# An antibody Fv against a bacterial glyoxalase

A glutamate stood out on one loop of the target, a glyoxalase from Pseudomonadota, offering a negative charge to anything bound over it. Nearby lay a patch of helical surface and an asparagine-glycine turn, and the starting antibody Fv spanned all three.

Target sequence: MFSHIALGSNDLARTKIFYDAIMAVQGAEVMDTSKKPDRLMYIHNGQRIILITPINGQPATCANGETLGLAMTSPEQVDAWHKAGTEHGGVTAEDPPGVRHSPMGDMYLAYLRDPDGNKLCAFYKMP

Starting Fv: VH: QVQLVQSGAEVKKPGASVKVSCKAFGYTFTDYKMHWVRQAPGQGLEWVGWILPKYDFSNYAQKFQGRVTMTRDTSISTAYMELSRLRSDDTAVYYCARFVSKHYRFDIWGQGTMVTVSS VL: DIQMTQSPSSVSASVGDRVTIACRASESVEDYLNWYQQRPGKAPQLLIYAASTLESGVPSRFSGSGSGTDFTLTINSLQPEDFATYYCQQTLISPYTFGGGTKLEIK

Structure prediction before any mutation:
Amino acid sequence: MFSHIALGSNDLARTKIFYDAIMAVQGAEVMDTSKKPDRLMYIHNGQRIILITPINGQPATCANGETLGLAMTSPEQVDAWHKAGTEHGGVTAEDPPGVRHSPMGDMYLAYLRDPDGNKLCAFYKMP
Amino acid sequence: QVQLVQSGAEVKKPGASVKVSCKAFGYTFTDYKMHWVRQAPGQGLEWVGWILPKYDFSNYAQKFQGRVTMTRDTSISTAYMELSRLRSDDTAVYYCARFVSKHYRFDIWGQGTMVTVSS
Amino acid sequence: DIQMTQSPSSVSASVGDRVTIACRASESVEDYLNWYQQRPGKAPQLLIYAASTLESGVPSRFSGSGSGTDFTLTINSLQPEDFATYYCQQTLISPYTFGGGTKLEIK
């Protein structure tokens, strides 16, 4: 469905510390952006996350109500993702990692805000 | 030298399980994914899945989901692939291969392990 | 799953010939395309990655080109040791599928 998602950053060095840690849990590739120093890029299974300083020169902001969902392969991966994020400049959003009920079935979820306030969700659809 | 050394050939009956080992030498085992690829006699290469040794996370081709388990022992730099409920069409050489995330390539392969499933 | 189609399935050629092997993906794999050589009874060996980059130690007579869906491996002066089967592989989207192989026979 998606080719990429771009999220704003106000400090790429701080952003790199956070995203390198959480992307390593998924085994994603850190892409070489040395020729475009205004961004970071990660690829996993053909889909890209881009962290970019806004081209208009204004501070990056995040939209209220937006969440980027990241598919995980187990509850253990969700927990590792959340731990990596909170250890590297992210903060827990919503409830702690755990089971959540939904009309689509039970899921194991965790939420983080990155250092710029962008909201992320790691989820595993329980069998 | 960087190399991957696999366990020896196995002969199994249908319905049994097999566990193939792949020991890594000459590099930091936890820095790279390990992939498994198989090749039936006279046939091409078929991707089975990968393990990320640092975290013990794995991903399998849908065809093998529910029958394959990939594990590792980081203290001896060894990856394992176990295939259960063996069928005759699981007869193949099973390779481990090191994955290099920059440019997504398999740069070092094990010598292969022949698994023969016969009644 | 992304299907990888190689052609030809076999080719017979003489030492010194130029040989071209094609690989087509069922959908774009960008440049996440590798080429491997497999000699009889041996494990595959990486020749080319990222469509056109030679792996260290691979002779310069090997070259790769293409992007997206259409890729080519070229051997520019066939040597006796090049008798092998060649496989392409995409690594953009799991499962990381291989082509069916091209068997190169020396005349």
């Amino acid at each position: 469905m998606f080719s990429h998602i771009a999220l704003g950053s106000n400090d790429l060095a701080r952003t790199k510390i956070f995203y390198d840690a959480i992307m390593a849990v998924q085994g994603a590739e850190v892409m070489d952006t040395s020729k475009k120093p205004d961004r970071l890029m990660y690829i996993h299974n053909g889909q890209r996350i881009i962290l970019i300083t806004p081209i208009n020169g204004q501070p990056a902001t995040c939209a209220n109500g937006e969440t980027l969902g990241l598919a995980m392969t187990s509850p253990e991966q969700v927990d590792a993702w959340h731990k990596a994020g909170t250890e590297h400049g992210g903060v827990t959003a919503e409830d702690p990692p755990g089971v959540r009920h939904s009309p689509m079935g039970d899921m194991y979820l965790a939420y983080l805000r990155d250092p710029d306030g962008n909201k992320l969700c790691a989820f595993y659809k329980m069998p | 030298q960087v190399q991957l050394v696999q366990s020896g050939a196995e002969v199994k009956k249908p319905g049994a399980s097999v566990k193939v080992s792949c020991k890594a030498f000459g590099y930091t085992f936890t820095d790279y994914k390990m992939h498994w690829v198989r090749q039936a006699p006279g046939q091409g290469l078929e991707w089975v899945g990968w393990i990320l040794p640092k975290y013990d996370f794995s991903n399998y081709a849908q065809k093998f989901q529910g029958r394959v388990t990939m594990t590792r022992d980081t203290s001896i730099s060894t990856a394992y692939m176990e295939l259960s409920r063996l069928r005759s069409d699981d007869t193949a050489v099973y390779y481990c291969a090191r994955f290099v995330s920059k440019h997504y390539r398999f740069d070092i392969w094990g010598q292969g392990t022949m698994v023969t499933v016969s009644s | 799953d992304i299907q990888m189609t190689q052609s030809p399935s076999s080719v017979s050629a003489s030492v010194g010939d130029r040989v071209t092997i094609a690989c087509r993906a069922s959908e774009s794999v960008e440049d996440y395309l590798n080429w491997y050589q497999q000699r009889p009874g041996k494990a595959p060996q990486l020749l080319i990655y990222a469509a056109s980059t030679l792996e260290s130690g691979v002779p310069s007579r090997f070259s790769g080109s293409g992007s997206g869906t259409d890729f080519t491996l070229t051997i520019n002066s066939l040597q006796p040791e090049d008798f092998a089967t060649y496989y392409c592989q995409q690594t953009l989207i799991s499962p990381y599928t291989f082509g069916g192989g091209t068997k190169l026979e020396i005349k």

However plausible they look, the structures and binding effects described here are predictions, not measurements. Numbering is sequential along each chain rather than by an antibody scheme. Each variant was compared with the parent sequence, meaning the best design up to that point.

## The helical patch and the turn

Carrying heavy-chain F57N, the binder was predicted to attach far less firmly. In the parent, this CDR-H2 phenylalanine lay against target Val25, Glu76, Gln77 and Ala80, all on helices. The variant had no reliable pose, but a small polar amide probably could not replace the ring's broad nonpolar face.

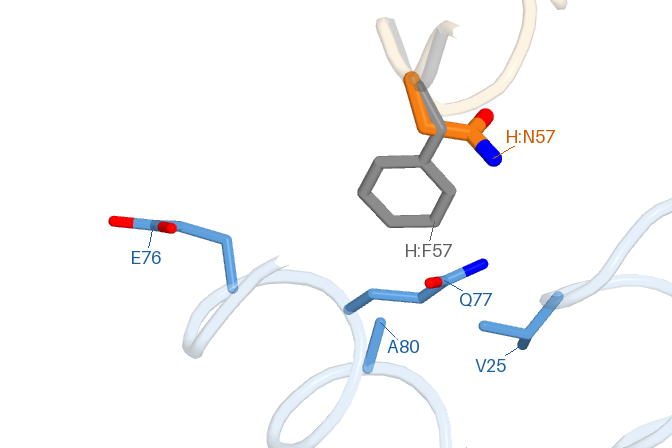
Heavy-chain F57N laid onto the parent's pose, with the old side chain gray, the new one orange, and target Val25, Glu76, Gln77 and Ala80 blue. In every panel, a dashed line is a polar contact in that particular model; the text follows the consensus of the predictions, so the two can differ.

With light-chain I93K in place, modelled engagement of the target was worse than the parent's. The CDR-L3 isoleucine had rested against target Asn45 in the turn, whereas the lysine could not be placed with confidence. A flexible, charged chain may have made a poorer packing surface.

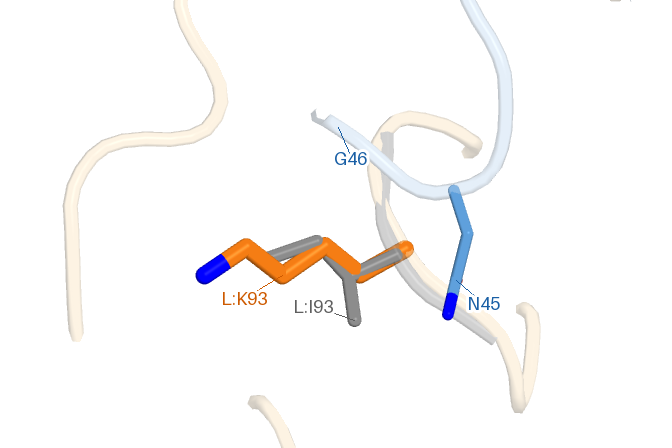
Light-chain I93K beside target Asn45 and Gly46.

The predicted grip of the light-chain S94T variant loosened. The serine had hydrogen-bonded to target Asn45 through its backbone, which threonine could in principle also do. No dependable pose emerged, so it is only a guess that branching next to the backbone disturbed this geometry.

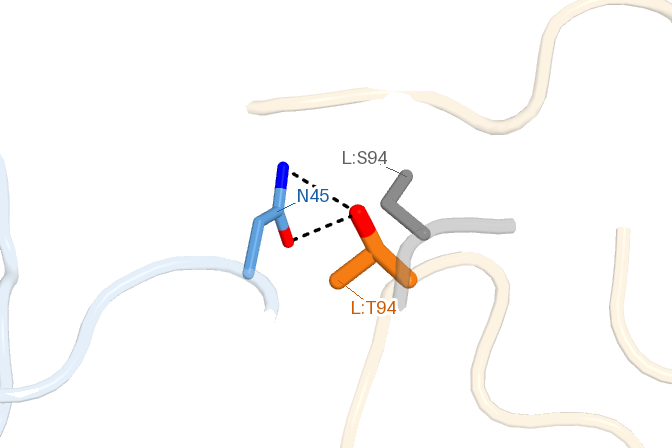
Light-chain S94T beside target Asn45.

## Around the target's glycines and the loop glutamate

The heavy-chain L52S variant was expected to bind far less avidly than the parent sequence. This CDR-H2 leucine had only grazed target Ala24, Val25 and Gly27, and the serine's placement was uncertain. Such slight contacts did not explain so large a loss.

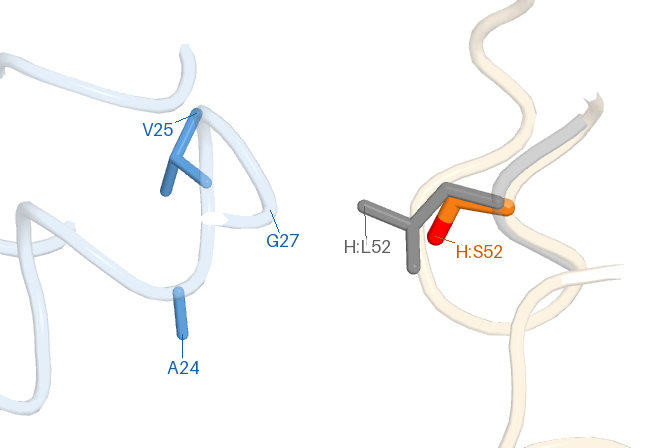
Heavy-chain L52S laid onto the parent's pose, near target Ala24, Val25 and Gly27.

Carrying heavy-chain H103Y, the binder was computed to attach less firmly. The CDR-H3 histidine had made a backbone hydrogen bond to target Glu29, the loop glutamate. The variant gave no trustworthy pose, though the larger ring might have shifted that backbone.

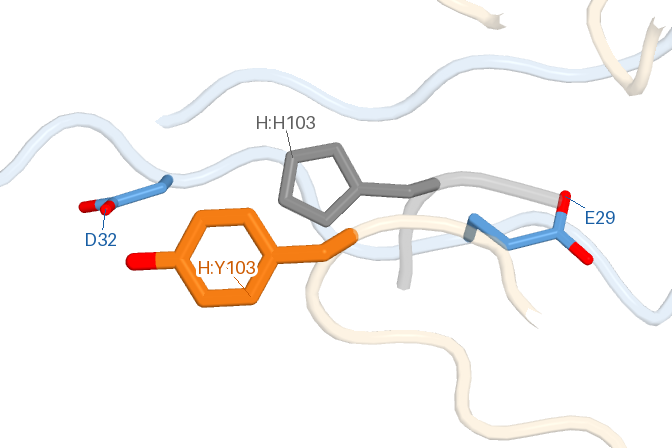
Heavy-chain H103Y near target Glu29 and Asp32.

With light-chain L92N in place, predicted engagement was far worse than the parent's. The leucine had lain against target Gly46, and their backbones had shared a hydrogen bond. Glycine leaves its main chain open to close approach, and leucine may have sheltered that bond from water. Asparagine, whose position stayed unresolved, would probably do so poorly.

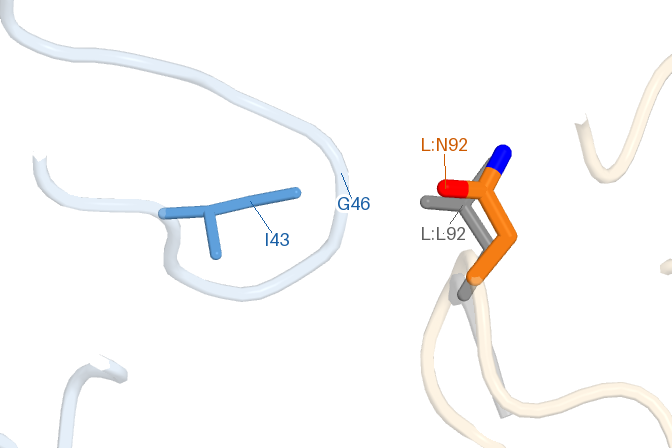
Light-chain L92N laid onto the parent's pose, near target Ile43 and Gly46.

The modelled grip of the heavy-chain L52D variant loosened. Leucine's glancing contacts with target Ala24, Val25 and Gly27 gave way to an uncertain pose. Both polar replacements had now lost ground, suggesting a preference for nonpolar bulk, although the contacts did not show why aspartate cost less than serine.

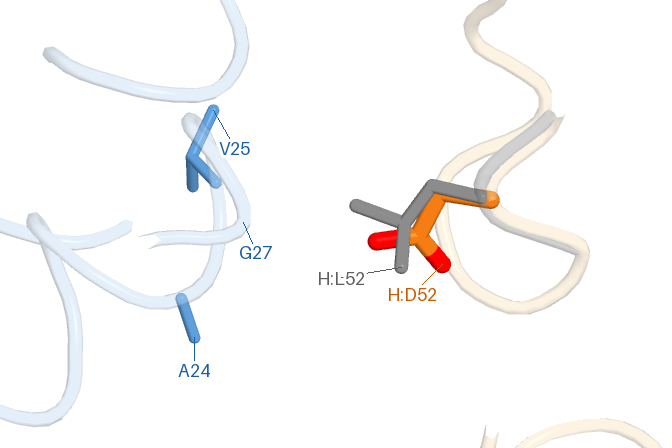
Heavy-chain L52D laid onto the parent's pose, near target Ala24, Val25 and Gly27.

The light-chain L92K variant was expected to bind far less avidly than the parent sequence. No convincing arrangement replaced leucine's packing and backbone bond at target Gly46. Long, charged lysine fared much as short, neutral asparagine had, which pointed to a need for leucine's shape and hydrophobicity.

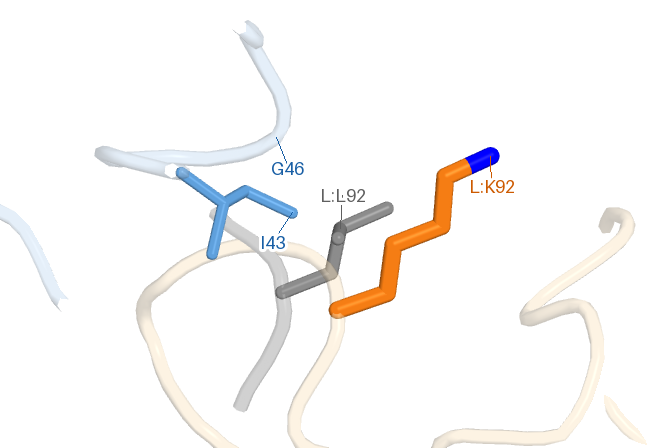
Light-chain L92K near target Ile43 and Gly46.

Carrying light-chain I93H, the binder was predicted to hold on less firmly. Isoleucine's contact with target Asn45 again had no well-defined successor. Histidine and lysine are both more polar, so an aliphatic side chain seemed to suit this spot, even beside a polar target residue.

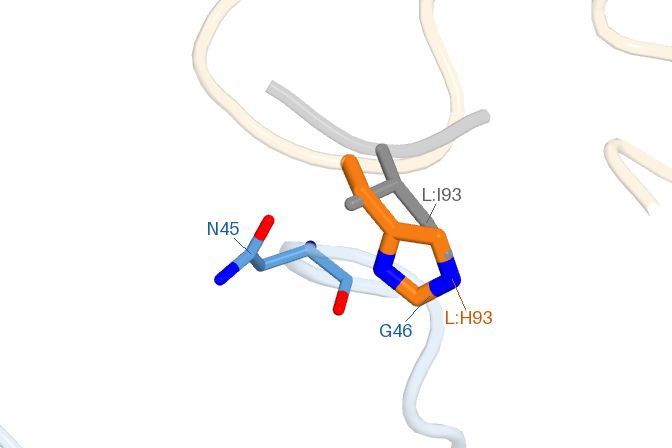
Light-chain I93H beside target Asn45 and Gly46.

With heavy-chain S101H in place, computed engagement was far worse than the parent's. The CDR-H3 serine had just brushed target Glu29, and the histidine could not be reliably positioned. There may have been too little room for a ring so near the target loop.

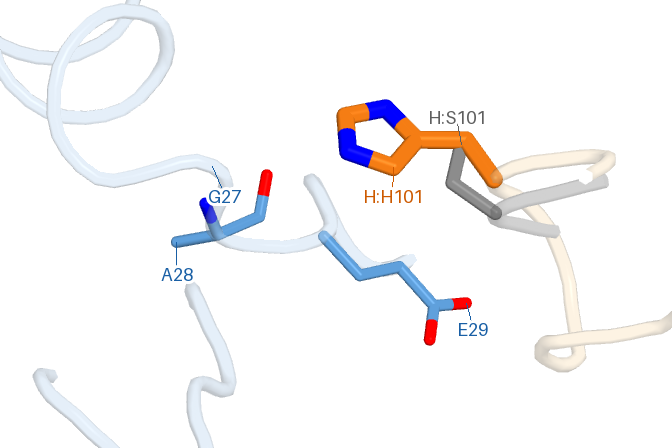
Heavy-chain S101H near target Gly27, Ala28 and Glu29.

## CDR-H2 on the helices, CDR-L3 on the turn

The predicted grip of the heavy-chain F57W variant loosened greatly. Tryptophan kept an aromatic face, yet found no secure pose where phenylalanine had met target Val25, Glu76, Gln77 and Ala80. Taken with the asparagine result, this suggested that the patch selected for size and shape as well as hydrophobicity.

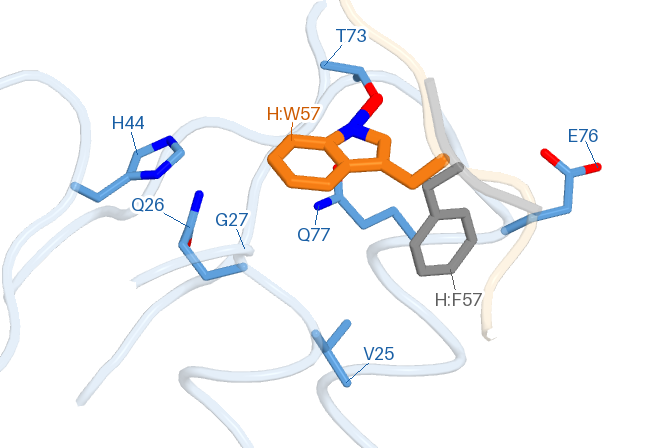
Heavy-chain F57W among target residues including Val25, Thr73, Glu76 and Gln77.

The light-chain S94H variant was expected to bind less avidly than the parent sequence. Its pose was too uncertain to show whether serine's backbone bond to target Asn45 survived, so the contacts left the loss unexplained.

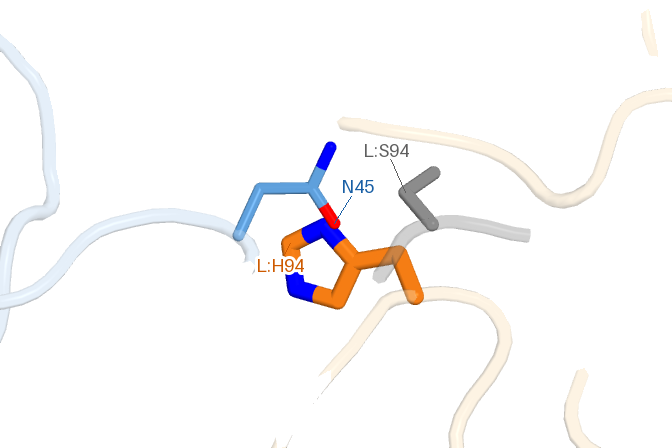
Light-chain S94H beside target Asn45.

Carrying light-chain S94Y, the binder was predicted to attach more firmly, and this variant became the parent sequence. Tyrosine kept the backbone hydrogen bond to target Asn45 and added packing against the same residue. Since threonine and histidine had both fallen short of serine, extra bulk alone was an unlikely cause. The longer, six-membered aromatic side chain probably lay better against the turn.

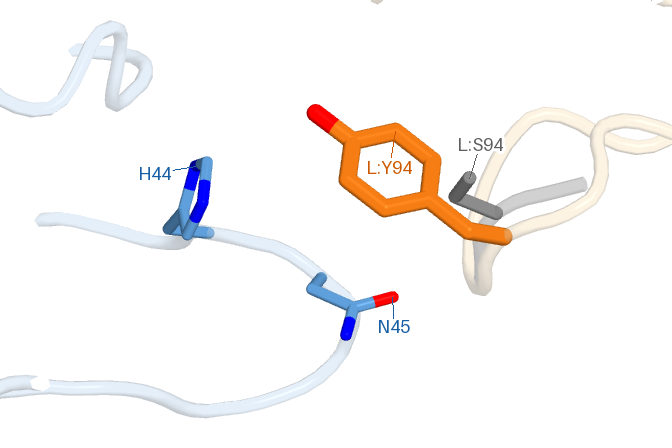
Light-chain S94Y beside target His44 and Asn45.

With heavy-chain Y55G in place, modelled engagement was far worse than the new parent's. The tyrosine had covered target Val25 alongside heavy-chain Phe57, and the glycine variant had no clear pose. Removing the side chain presumably uncovered the valine and may also have slackened CDR-H2.

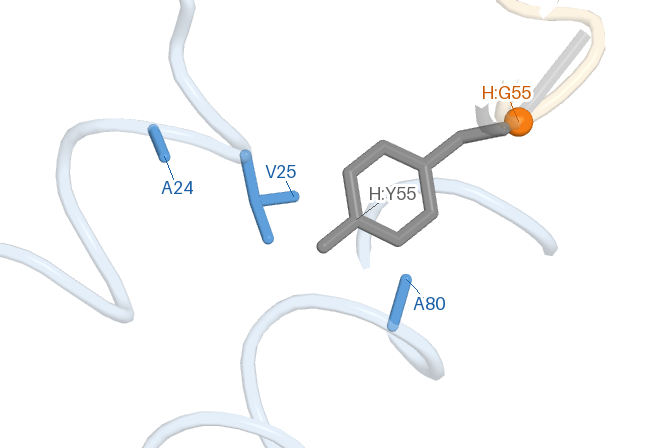
Heavy-chain Y55G near target Ala24, Val25 and Ala80.

## The heavy-chain loops from the glutamate to the helices

The predicted grip of the heavy-chain Y104L variant tightened greatly, and the edit joined light-chain S94Y in the parent sequence. Just before the edit, this CDR-H3 tyrosine had leaned on target Glu29 and Ile43, whereas leucine met only Glu29. The contacts alone did not explain the gain. Perhaps the smaller side chain let the neighbouring binder residues settle more closely around the glutamate.

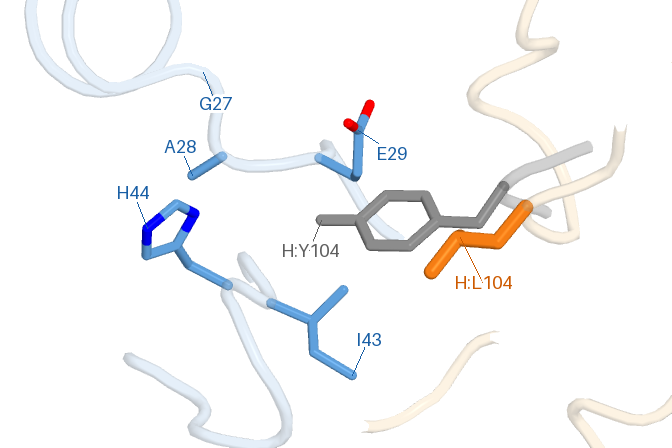
Heavy-chain Y104L near target Gly27, Ala28, Glu29, Ile43 and His44.

The heavy-chain D56G variant was expected to bind more avidly than the parent sequence, and this edit too was carried forward. Neither aspartate nor glycine made a lasting contact with the target, so the effect was probably indirect. Glycine permits backbone angles that other residues resist, and it may have eased the bend between heavy-chain Tyr55 and Phe57. Removing a negative charge could also have helped.

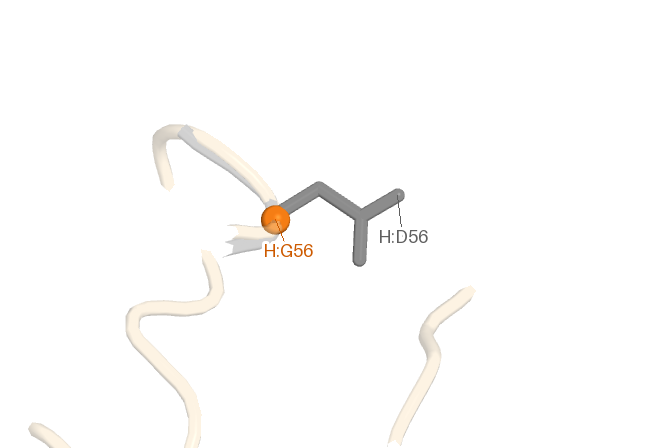
Heavy-chain D56G, with no target residue close enough to be drawn.

Carrying heavy-chain F57I, the binder was computed to attach far less firmly, so phenylalanine stayed. Isoleucine still reached target Val25 and Gln77 but gave up Glu76 and Ala80, and heavy-chain Leu52 lost the packing it had by then made on target Gly27. Hydrophobicity alone seemed insufficient, since a shorter, branched side chain did not span the patch as the flat ring had.

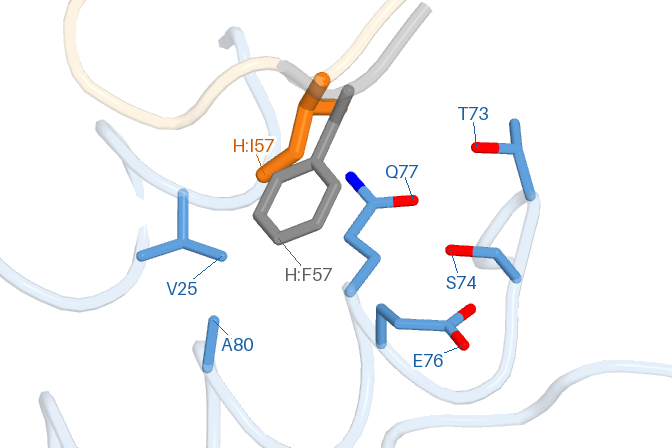
Heavy-chain F57I among target residues including Val25, Glu76, Gln77 and Ala80.

## The whole interface

The best design combined light-chain S94Y with heavy-chain Y104L+D56G. It was predicted to bind far better than the starting Fv, and its interface was modelled with confidence.

Final Fv: VH: QVQLVQSGAEVKKPGASVKVSCKAFGYTFTDYKMHWVRQAPGQGLEWVGWILPKYGFSNYAQKFQGRVTMTRDTSISTAYMELSRLRSDDTAVYYCARFVSKHLRFDIWGQGTMVTVSS VL: DIQMTQSPSSVSASVGDRVTIACRASESVEDYLNWYQQRPGKAPQLLIYAASTLESGVPSRFSGSGSGTDFTLTINSLQPEDFATYYCQQTLIYPYTFGGGTKLEIK

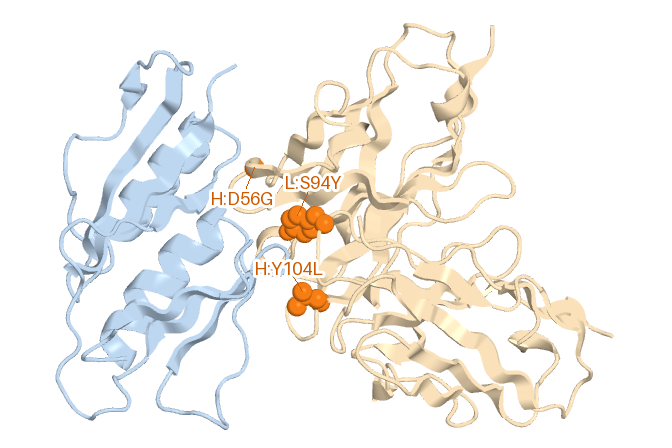
The whole final complex, with the target pale blue, the binder pale orange and the side chains that differ from the start as orange spheres.

On the target's helices, the predictions favored phenylalanine at heavy-chain 57, spanning Val25, Glu76, Gln77 and Ala80, with heavy-chain Tyr55 sharing the valine. They preferred glycine to aspartate between the two rings, and leucine at heavy-chain 52 against target Gly27. The backbone of heavy-chain Ser58 added a hydrogen bond to target Thr73.

Around target Glu29, they favored a small serine at heavy-chain 101, which hydrogen-bonded to it in the final model, and leucine over tyrosine at 104. Histidine was preferred to tyrosine at heavy-chain 103, although it was not among the final contacts. Heavy-chain Lys33 formed a salt bridge with the glutamate and heavy-chain Phe99 lay against it, but neither was varied.

At the target's turn, they favored aliphatic side chains at light-chain 92 and 93 and tyrosine at 94, which finally rested on target His44 and Asn45. Backbone hydrogen bonds tied this loop to target Asn45 and Gly46. Beside it, two unedited light-chain residues completed the site, Tyr32 on target Ile43 and Glu30 paired with target Arg48.

The predictions argued against polar or charged replacements for the aliphatic residues, against threonine or histidine at light-chain 94, and against larger side chains at heavy-chain 101 and 103. They also strongly disfavored stripping the ring from heavy-chain 55 or changing its size and shape at 57.